Nanobody substitutions at the surface of a peroxiredoxin

The surface covered by this nanobody is a patch of short helical stretches and loops on a thioredoxin-dependent peroxiredoxin from Verrucomicrobiota. The structures and binding effects described here were computed, not measured, and may be mistaken.

Target sequence: MKLAIAFIASFFTFASAHARTADEVSPLLIGQSVPKVDVSDESGTKQFLPSLLKGKHSVIVFYRGGWCPYCNTHLQELAEAESAFLELGYQIIAISPDSPEMLSSIEKDGELNYKLYSDSGLTATEAFGIDFNLSKATLLKYRGFGINLEKNSGGKNKDRLPVPAVFIVTPNNKIAFSYVNPDYKARVPGNLLLAAAKAIKEAN

Starting nanobody: EVQLVESGGGLVQAGGSLRLFCAASGFPVSKYSMAWLRQAPGKRREWVALIWPGGPTEYADSVKDRFTISRDNAKNTVSLQMNSLKPEDTAIYFCARFGSVAQNLWGQGTQVTVSS

Folding the sequences together gives this model.
Amino acid sequence: MKLAIAFIASFFTFASAHARTADEVSPLLIGQSVPKVDVSDESGTKQFLPSLLKGKHSVIVFYRGGWCPYCNTHLQELAEAESAFLELGYQIIAISPDSPEMLSSIEKDGELNYKLYSDSGLTATEAFGIDFNLSKATLLKYRGFGINLEKNSGGKNKDRLPVPAVFIVTPNNKIAFSYVNPDYKARVPGNLLLAAAKAIKEAN
Amino acid sequence: EVQLVESGGGLVQAGGSLRLFCAASGFPVSKYSMAWLRQAPGKRREWVALIWPGGPTEYADSVKDRFTISRDNAKNTVSLQMNSLKPEDTAIYFCARFGSVAQNLWGQGTQVTVSS
């Protein structure tokens, strides 16, 4: 009686986990639902993102953080234009990897009427498909600029950022518009965003 | 009082040069990101140049190799050297300080007009 032991050689391929670059993001598509993820308010209280958006037309802005001059300019421009979006029945919310602590300083001193939310672990950023890794060289340059992503996120993020992005979401938590640009210096033009918001309302 | 005051704007022929200055008071320019932005009539405000607290610089593609941002910590000024000027460089140029969004500070702007 000969027992034939078949050795199945399982190939453990070491899939090199290539760092995703900003050009390699795969954002959610128009028609897809808002992911079931939490963000945190400035007090550190978790907020369920679908609940924040339910029953409302929403503009969702993902930005790199309060340390980013390009982001700060865009947030300020949105604050100046906010009344036009409110007249159309939209809310604006902005999401970044900054810790809740970082947000509270901005909201106390800023002229922003819309809410900032913390995604310090990039859970919402990942679920929207817009997260990417910074190179070691870029991280070193940022430390020379005085930028510490790990500190700014309360220890939850070392080396990732969102690609700057804007989504429009309908009251049924469906994505109706997106602008996702790997060039972190570029932002959706305000007139384009407002026209998109208007057209979405008109389409019922 | 914390403020930024731009100077050095004016009318210049295409191909000419101008140097803009930004005098800061109430804070040290060495500790902030400082920038020049510009706005042409009927257009959105656009980035021109940025200098980080550590000294590295960034430029818009349209001005790269023609414009140079620099900082003088002793005089507490930021400047923009503009060479090979083109009519499309015509705009109001703003000096800006960046910190958190609440700490953004803008100058009043200085007009640059480039005639063809």
């Amino acid at each position: 009686m000969k027992l034939a032991i078949a050795f199945i050689a399982s190939f453990f391929t070491f899939a090199s986990a290539h760092a995703r670059t900003a050009d390699e993001v795969s954002p959610l598509l128009i028609g897809q639902s808002v992911p079931k993820v939490d963000v945190s308010d400035e007090s550190g209280t978790k907020q369920f993102l679908p609940s924040l958006l339910k029953g409302k037309h929403s503009v969702i802005v993902f930005y790199r953080g309060g340390w980013c001059p390009y982001c700060n300019t865009h947030l300020q421009e949105l604050a100046e234009a906010e009344s036009a979006f409110l007249e159309l029945g939209y809310q604006i919310i902005a999401i970044s990897p900054d810790s809740p602590e970082m947000l509270s300083s901005i909201e106390k001193d800023g002229e922003l009427n819309y809410k900032l939310y913390s995604d310090s672990g990039l859970t919402a950023t990942e679920a929207f498909g817009i997260d990417f890794n910074l190179s070691k060289a870029t991280l070193l340059k940022y430390r020379g600029f005085g930028i510490n992503l790990e500190k700014n996120s309360g220890g939850k993020n070392k080396d990732r950022l969102p690609v700057p992005a804007v989504f429009i979401v309908t009251p049924n938590n469906k994505i109706a518009f997106s602008y996702v640009n790997p060039d972190y210096k570029a932002r959706v033009p305000g007139n384009l965003l407002l026209a998109a918001a208007k057209a979405i309302k008109e389409a019922n | 009082e914390v403020q930024l005051v731009e100077s050095g704007g004016g009318l210049v022929q295409a191909g000419g040069s101008l140097r803009l200055f930004c005098a800061a008071s109430g804070f040290p320019v060495s500790k902030y990101s400082m920038a020049w932005l510009r706005q042409a009539p009927g257009k959105r405000r656009e980035w021109v140049a940025l200098i980080w607290p550590g000294g590295p610089t960034e430029y818009a593609d349209s001005v790269k190799d023609r414009f140079t941002i620099s900082r003088d910590n002793a005089k507490n000024t930021v400047s923009l050297q503009m060479n090979s000027l083109k009519p499309e460089d015509t705009a109001i140029y703003f000096c800006a300080r960046f910190g958190s969004v609440a700490q953004n500070l803008w100058g009043q702007g200085t007009q640059v007009t480039v005639s063809s």

Numbering runs sequentially along each chain, without an antibody scheme. At the start, binder W47, L50, W52 and F98 gathered around target P69, while CDR3 lay along the helix carrying target N72 and Q76. Each variant was made from, and compared with, the best design so far, called the working design. Substitutions are always in the binder, and the residues they touch are the target's.

The first variant was N104I, in CDR3, where asparagine hydrogen-bonded to target Q76. The substitution was predicted to strengthen binding and entered the working design. Isoleucine lay against target N72, T73 and Q76, and nearby backbone hydrogen bonds shifted. Even polar residues offer carbon surface, and covering it was probably worth more than one exposed hydrogen bond.

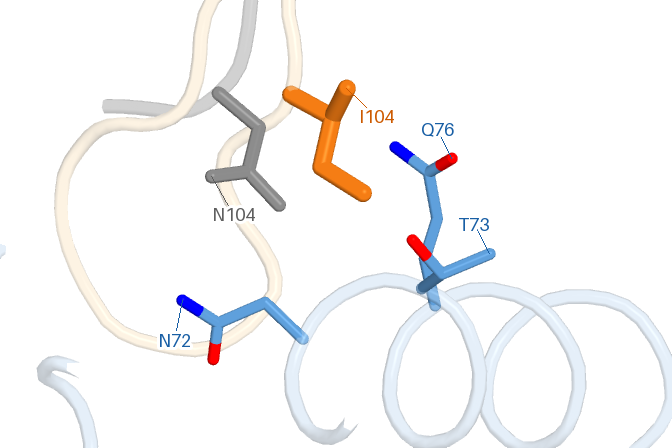
N104I beside target N72, T73 and Q76, with the old side chain gray, the new one orange and target residues blue. The close-ups each come from a single predicted structure, whose polar contacts are dashed; the discussion ignores those that don't recur across predictions.

Next came P56L and A102Y. The CDR2 proline touched target F145, while the CDR3 alanine touched L75, Q76 and L112 and made a backbone hydrogen bond to N72. The pair seemed to do little to predicted binding and was not kept. Leucine still met F145, and tyrosine reached I106 and L116 but lost the Q76 and N72 contacts, perhaps an even trade.

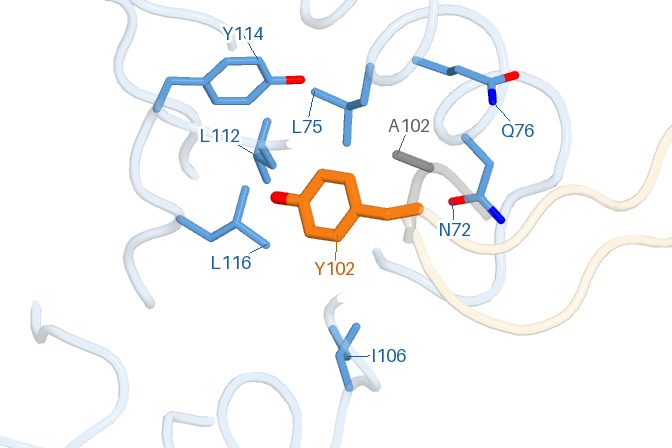
A102Y among target L75, I106, L112 and L116.

V101Q and Q103N altered a valine resting on target G66, L75, I106 and L116, and a glutamine that grazed D109 and E111. The modelled effect on binding was favorable, and both were carried forward. Binder Q101 hydrogen-bonded to target Y63 and D98, bonded through its backbone to G66 and N72, and lay against L103 and L116, while N103 only brushed D109. An amide finding polar partners in a pocket is the likelier explanation, though the two substitutions were not separated.

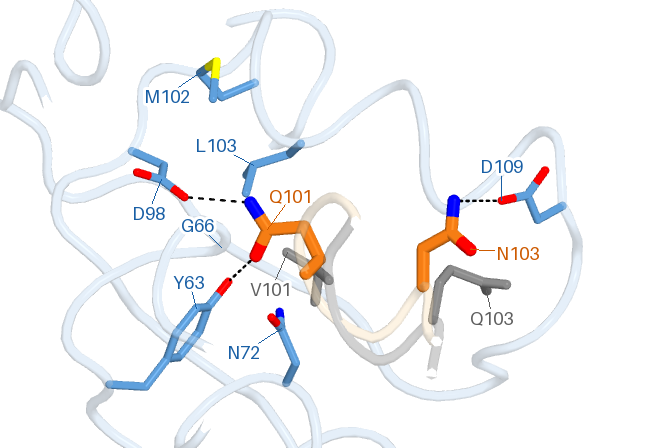
V101Q and Q103N with target Y63, G66, D98 and D109.

I104Q replaced the isoleucine covering target N72, T73 and Q76. Applied to the working design, it strongly disfavored predicted binding and was dropped. Glutamine hydrogen-bonded to the N72 backbone but left T73, and binder Q101 lost its bond to target Y63. A long polar side chain may have seated the whole loop less well.

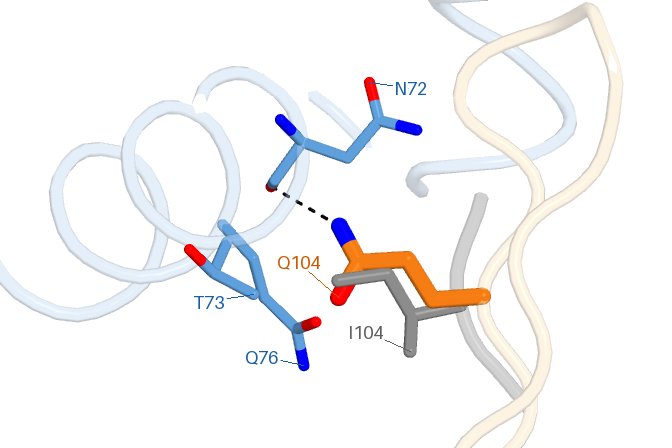
I104Q beside target N72, T73 and Q76.

Q101V, A102P, N103K and I104N rewrote the CDR3 stretch that filled the Y63 pocket, touched target L75 and L112, skimmed D109 and covered T73. Predicted binding strength was far lower than for the working design, which stood. Valine touched only I106, proline kept L75 and L112, lysine met D109, and asparagine bonded to Q76. Losing the glutamine's hydrogen bonds probably contributed.

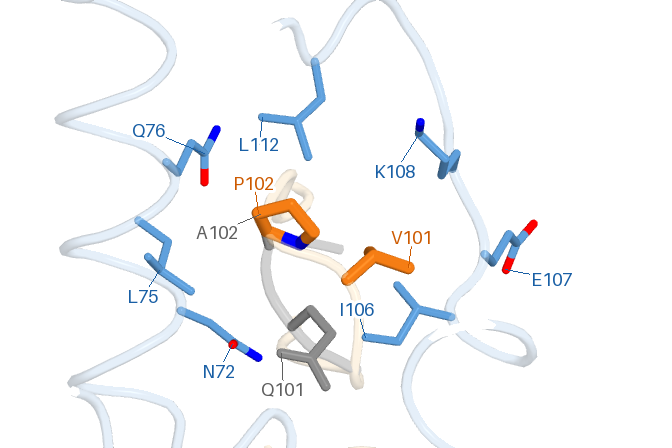
Q101V and A102P near target L75, I106 and L112.

Q101R and N103Y replaced the pocket glutamine and the asparagine near target D109. Together they were predicted to weaken binding greatly and were discarded. Arginine formed a salt bridge with D109, which tyrosine also touched, but the bonds to Y63 and D98 vanished. The salt bridge apparently could not make up for the vacated pocket.

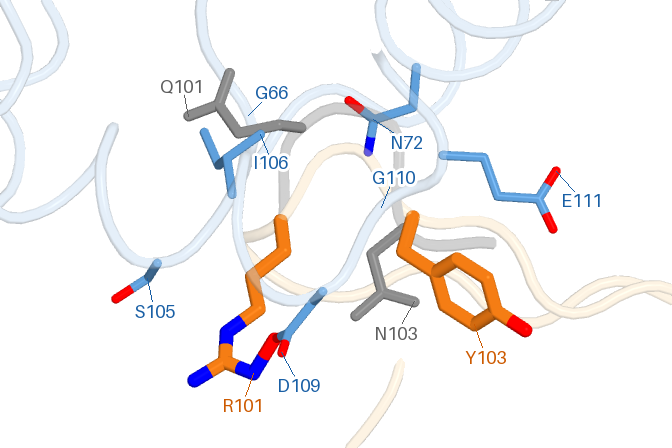
Q101R and N103Y near target S105, I106 and D109.

S33W, G54V, N103K and I104S changed three residues that only skirted the target, at P69, G144 and F145, and D109 respectively, plus the isoleucine on the helix. The set seemed to hurt predicted binding badly and was rejected. No reliable pose emerged, so the contacts cannot identify a culprit.

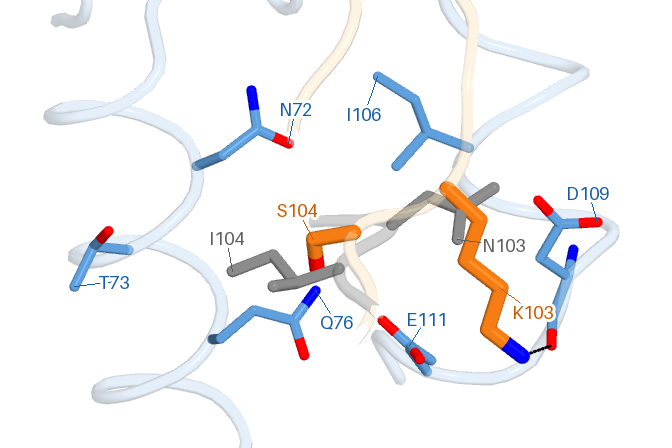
N103K and I104S with target N72, T73, Q76 and D109.

In the variant with L50P, P53R, Y59S and F98L, the old leucine and phenylalanine both touched target P69, along with Y70 and T73 respectively. The other two lightly met F145 and K185. The computed effect was strongly unfavorable, and none was kept. The binder could not be placed with confidence, possibly because proline distorted a strand while the cover over P69 shrank.

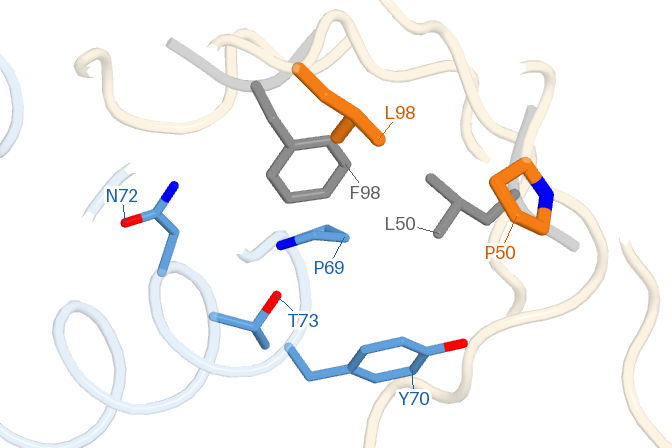
F98L and L50P around target P69, Y70 and T73.

K31E, Y32F, S100G and I104V involved two CDR1 residues without steady contacts, a serine grazing target G66, N72, M102 and S105, and the isoleucine on the helix. Applied together, they favored predicted binding, and all four joined the working design. Valine lay against N72 and Q76, with a backbone hydrogen bond to Q76. Binder F32 and G100 made only glancing contacts and E31 no steady ones, while R44 lost a salt bridge to target E77. These contacts do not explain the gain.

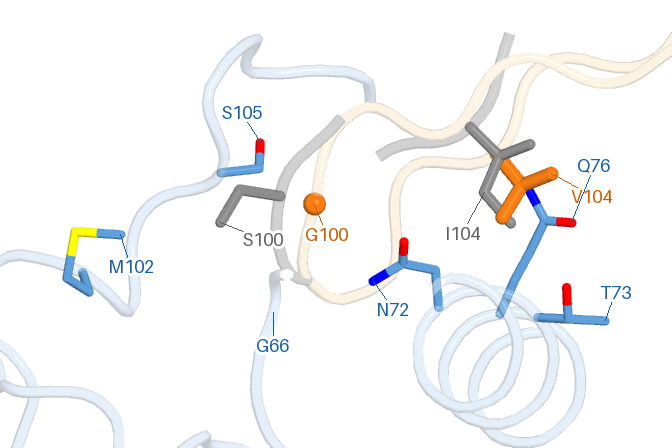
I104V and S100G near target G66, N72, Q76 and S105.

S33Y enlarged a CDR1 serine that just reached target P69. Binding was modelled as far weaker than for the working design, so serine stayed. Tyrosine pressed against W67 and P69, and binder E58 gained a salt bridge to target K141. The added contacts do not account for the loss, though the ring may have crowded the site.

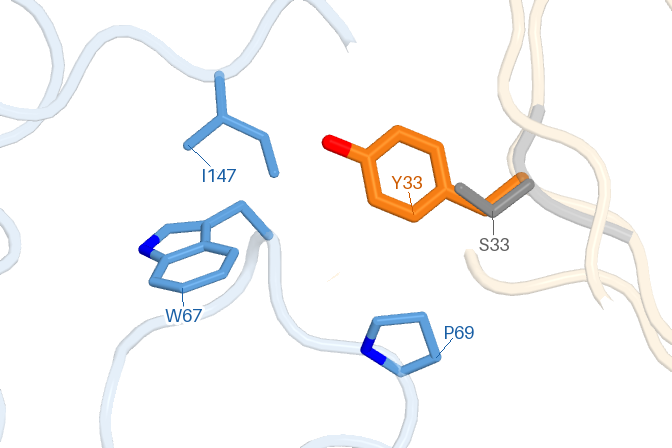
S33Y beside target W67, P69 and I147.

S33T, L50Y, W52E and F98M changed four residues bordering target P69, including the tryptophan that also touched F145 and I147. They were predicted to weaken binding sharply and were left behind. No dependable pose was found. Placing a charge against that nonpolar patch was one plausible cost.

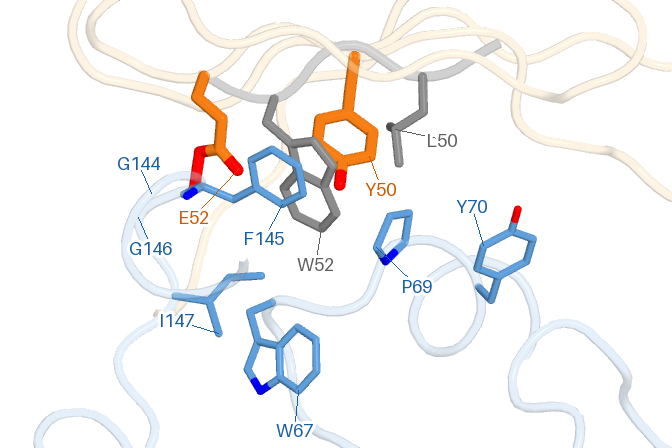
W52E and L50Y near target P69, Y70, F145 and I147.

W52L, G100Y, N103P and V104P replaced that tryptophan, the glycine near target G66, an asparagine now hydrogen-bonded to E107 and D109, and the valine on N72 and Q76. The combination seemed very harmful to predicted binding and was not adopted. Its pose was uncertain. Consecutive prolines may have distorted CDR3, but any of the four could have contributed.

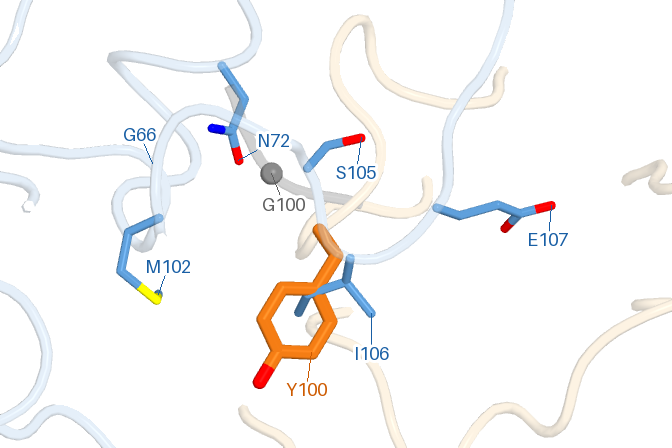
G100Y, laid onto the earlier design's pose, near target G66, N72 and S105.

W52Y and F98N altered the two rings on target P69, the first also touching F145 and I147, the second N72. The predicted effect was highly unfavorable, and both original rings stayed. The replacements still met P69, but I147 and N72 slipped from their reach, and binder Q101 lost its backbone bond to target G66. Smaller, more polar side chains probably covered this patch less well.

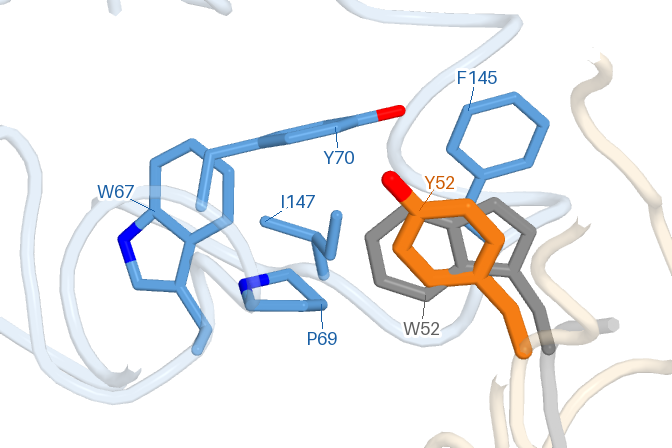
W52Y with target P69, F145 and I147.

V104N exchanged the valine on target N72 and Q76 for the starting residue. Applied to the working design, it heavily disfavored computed binding and was set aside. Asparagine hydrogen-bonded to Q76 and the N72 backbone, while binder F98 lost contact with N72. As with glutamine, the new bonds may not have repaid the cost of stripping water from an amide.

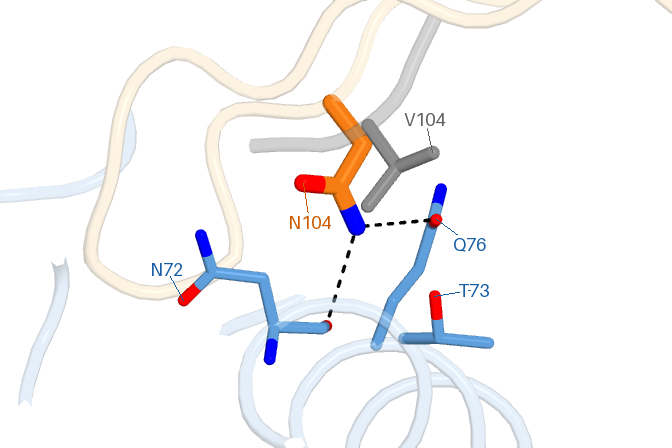
V104N beside target N72, T73 and Q76.

L50Y and W52L swapped the leucine on target P69 for a ring, and the tryptophan spanning P69, F145 and I147 for a leucine. Predicted binding fell far below that of the working design, which was retained. No trustworthy pose resulted, suggesting that shape mattered here as well as hydrophobicity.

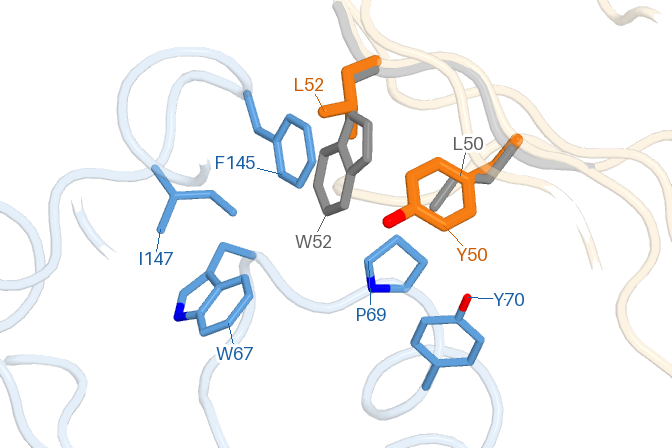
W52L and L50Y, laid onto the earlier design's pose, near target P69, F145 and I147.

F98W and G99R enlarged the phenylalanine on target P69 and N72 and a glycine whose backbone bonded to that of I106. The pair was expected to weaken binding severely and was not kept. The model could not settle on a pose, perhaps because the base of CDR3 had no room for the bulk.

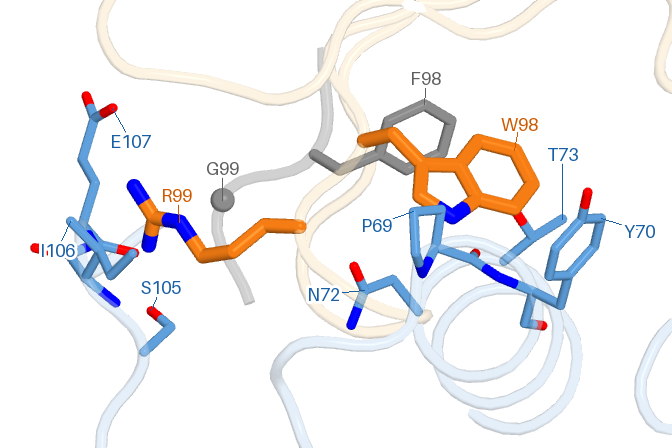
F98W and G99R, laid onto the earlier design's pose, near target P69, N72 and I106.

Q101D shortened and charged the glutamine that hydrogen-bonded to target Y63, D98 and the M102 backbone. This seemed to hurt predicted binding greatly, and glutamine remained. Aspartate lost those bonds and lay against I106, close to the like-charged D109. It was probably too short for the pocket and repelled by the target's acidic residues.

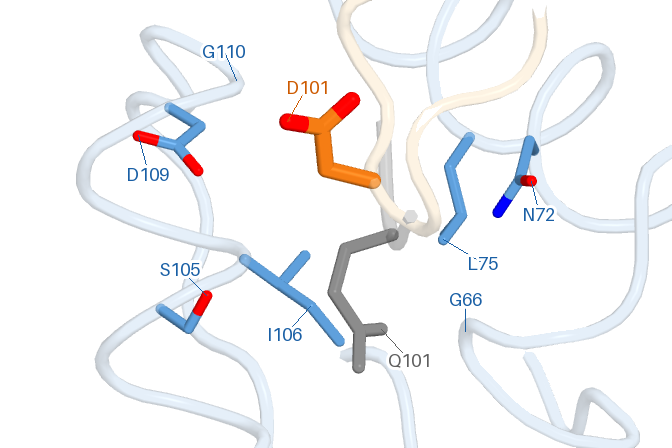
Q101D near target N72, I106 and D109.

The best design overall carried K31E, Y32F, S100G, V101Q, Q103N and N104V. Its predicted binding was far better than that of the starting nanobody, with a confidently modelled interface.

Final nanobody: EVQLVESGGGLVQAGGSLRLFCAASGFPVSEFSMAWLRQAPGKRREWVALIWPGGPTEYADSVKDRFTISRDNAKNTVSLQMNSLKPEDTAIYFCARFGGQANVLWGQGTQVTVSS

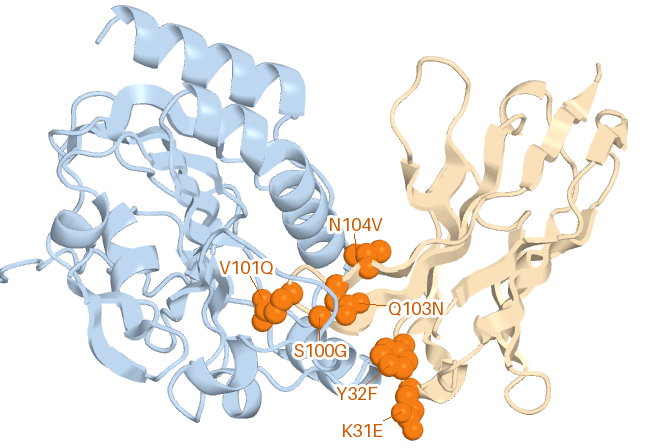
The final complex, with the target pale blue, the binder pale orange and side chains that differ from the start as orange spheres.

The predictions favor glutamine at binder position 101, reaching target Y63 and D98, and a branched nonpolar residue, valine or isoleucine, at 104 against target N72 and Q76. They favor keeping binder L50, W52 and F98 around target P69, with W52 extending to F145 and I147, although these were only changed in combinations. Binder G99 and N103 supplied hydrogen bonds to the target loop from I106 to D109, and positions 56 and 102 tolerated larger residues when changed together. The predictions argue against charge at 101, amides at 104, a large ring at 33 and wholesale changes around target P69, and they gave no reliable reward for simply adding hydrogen bonds or salt bridges.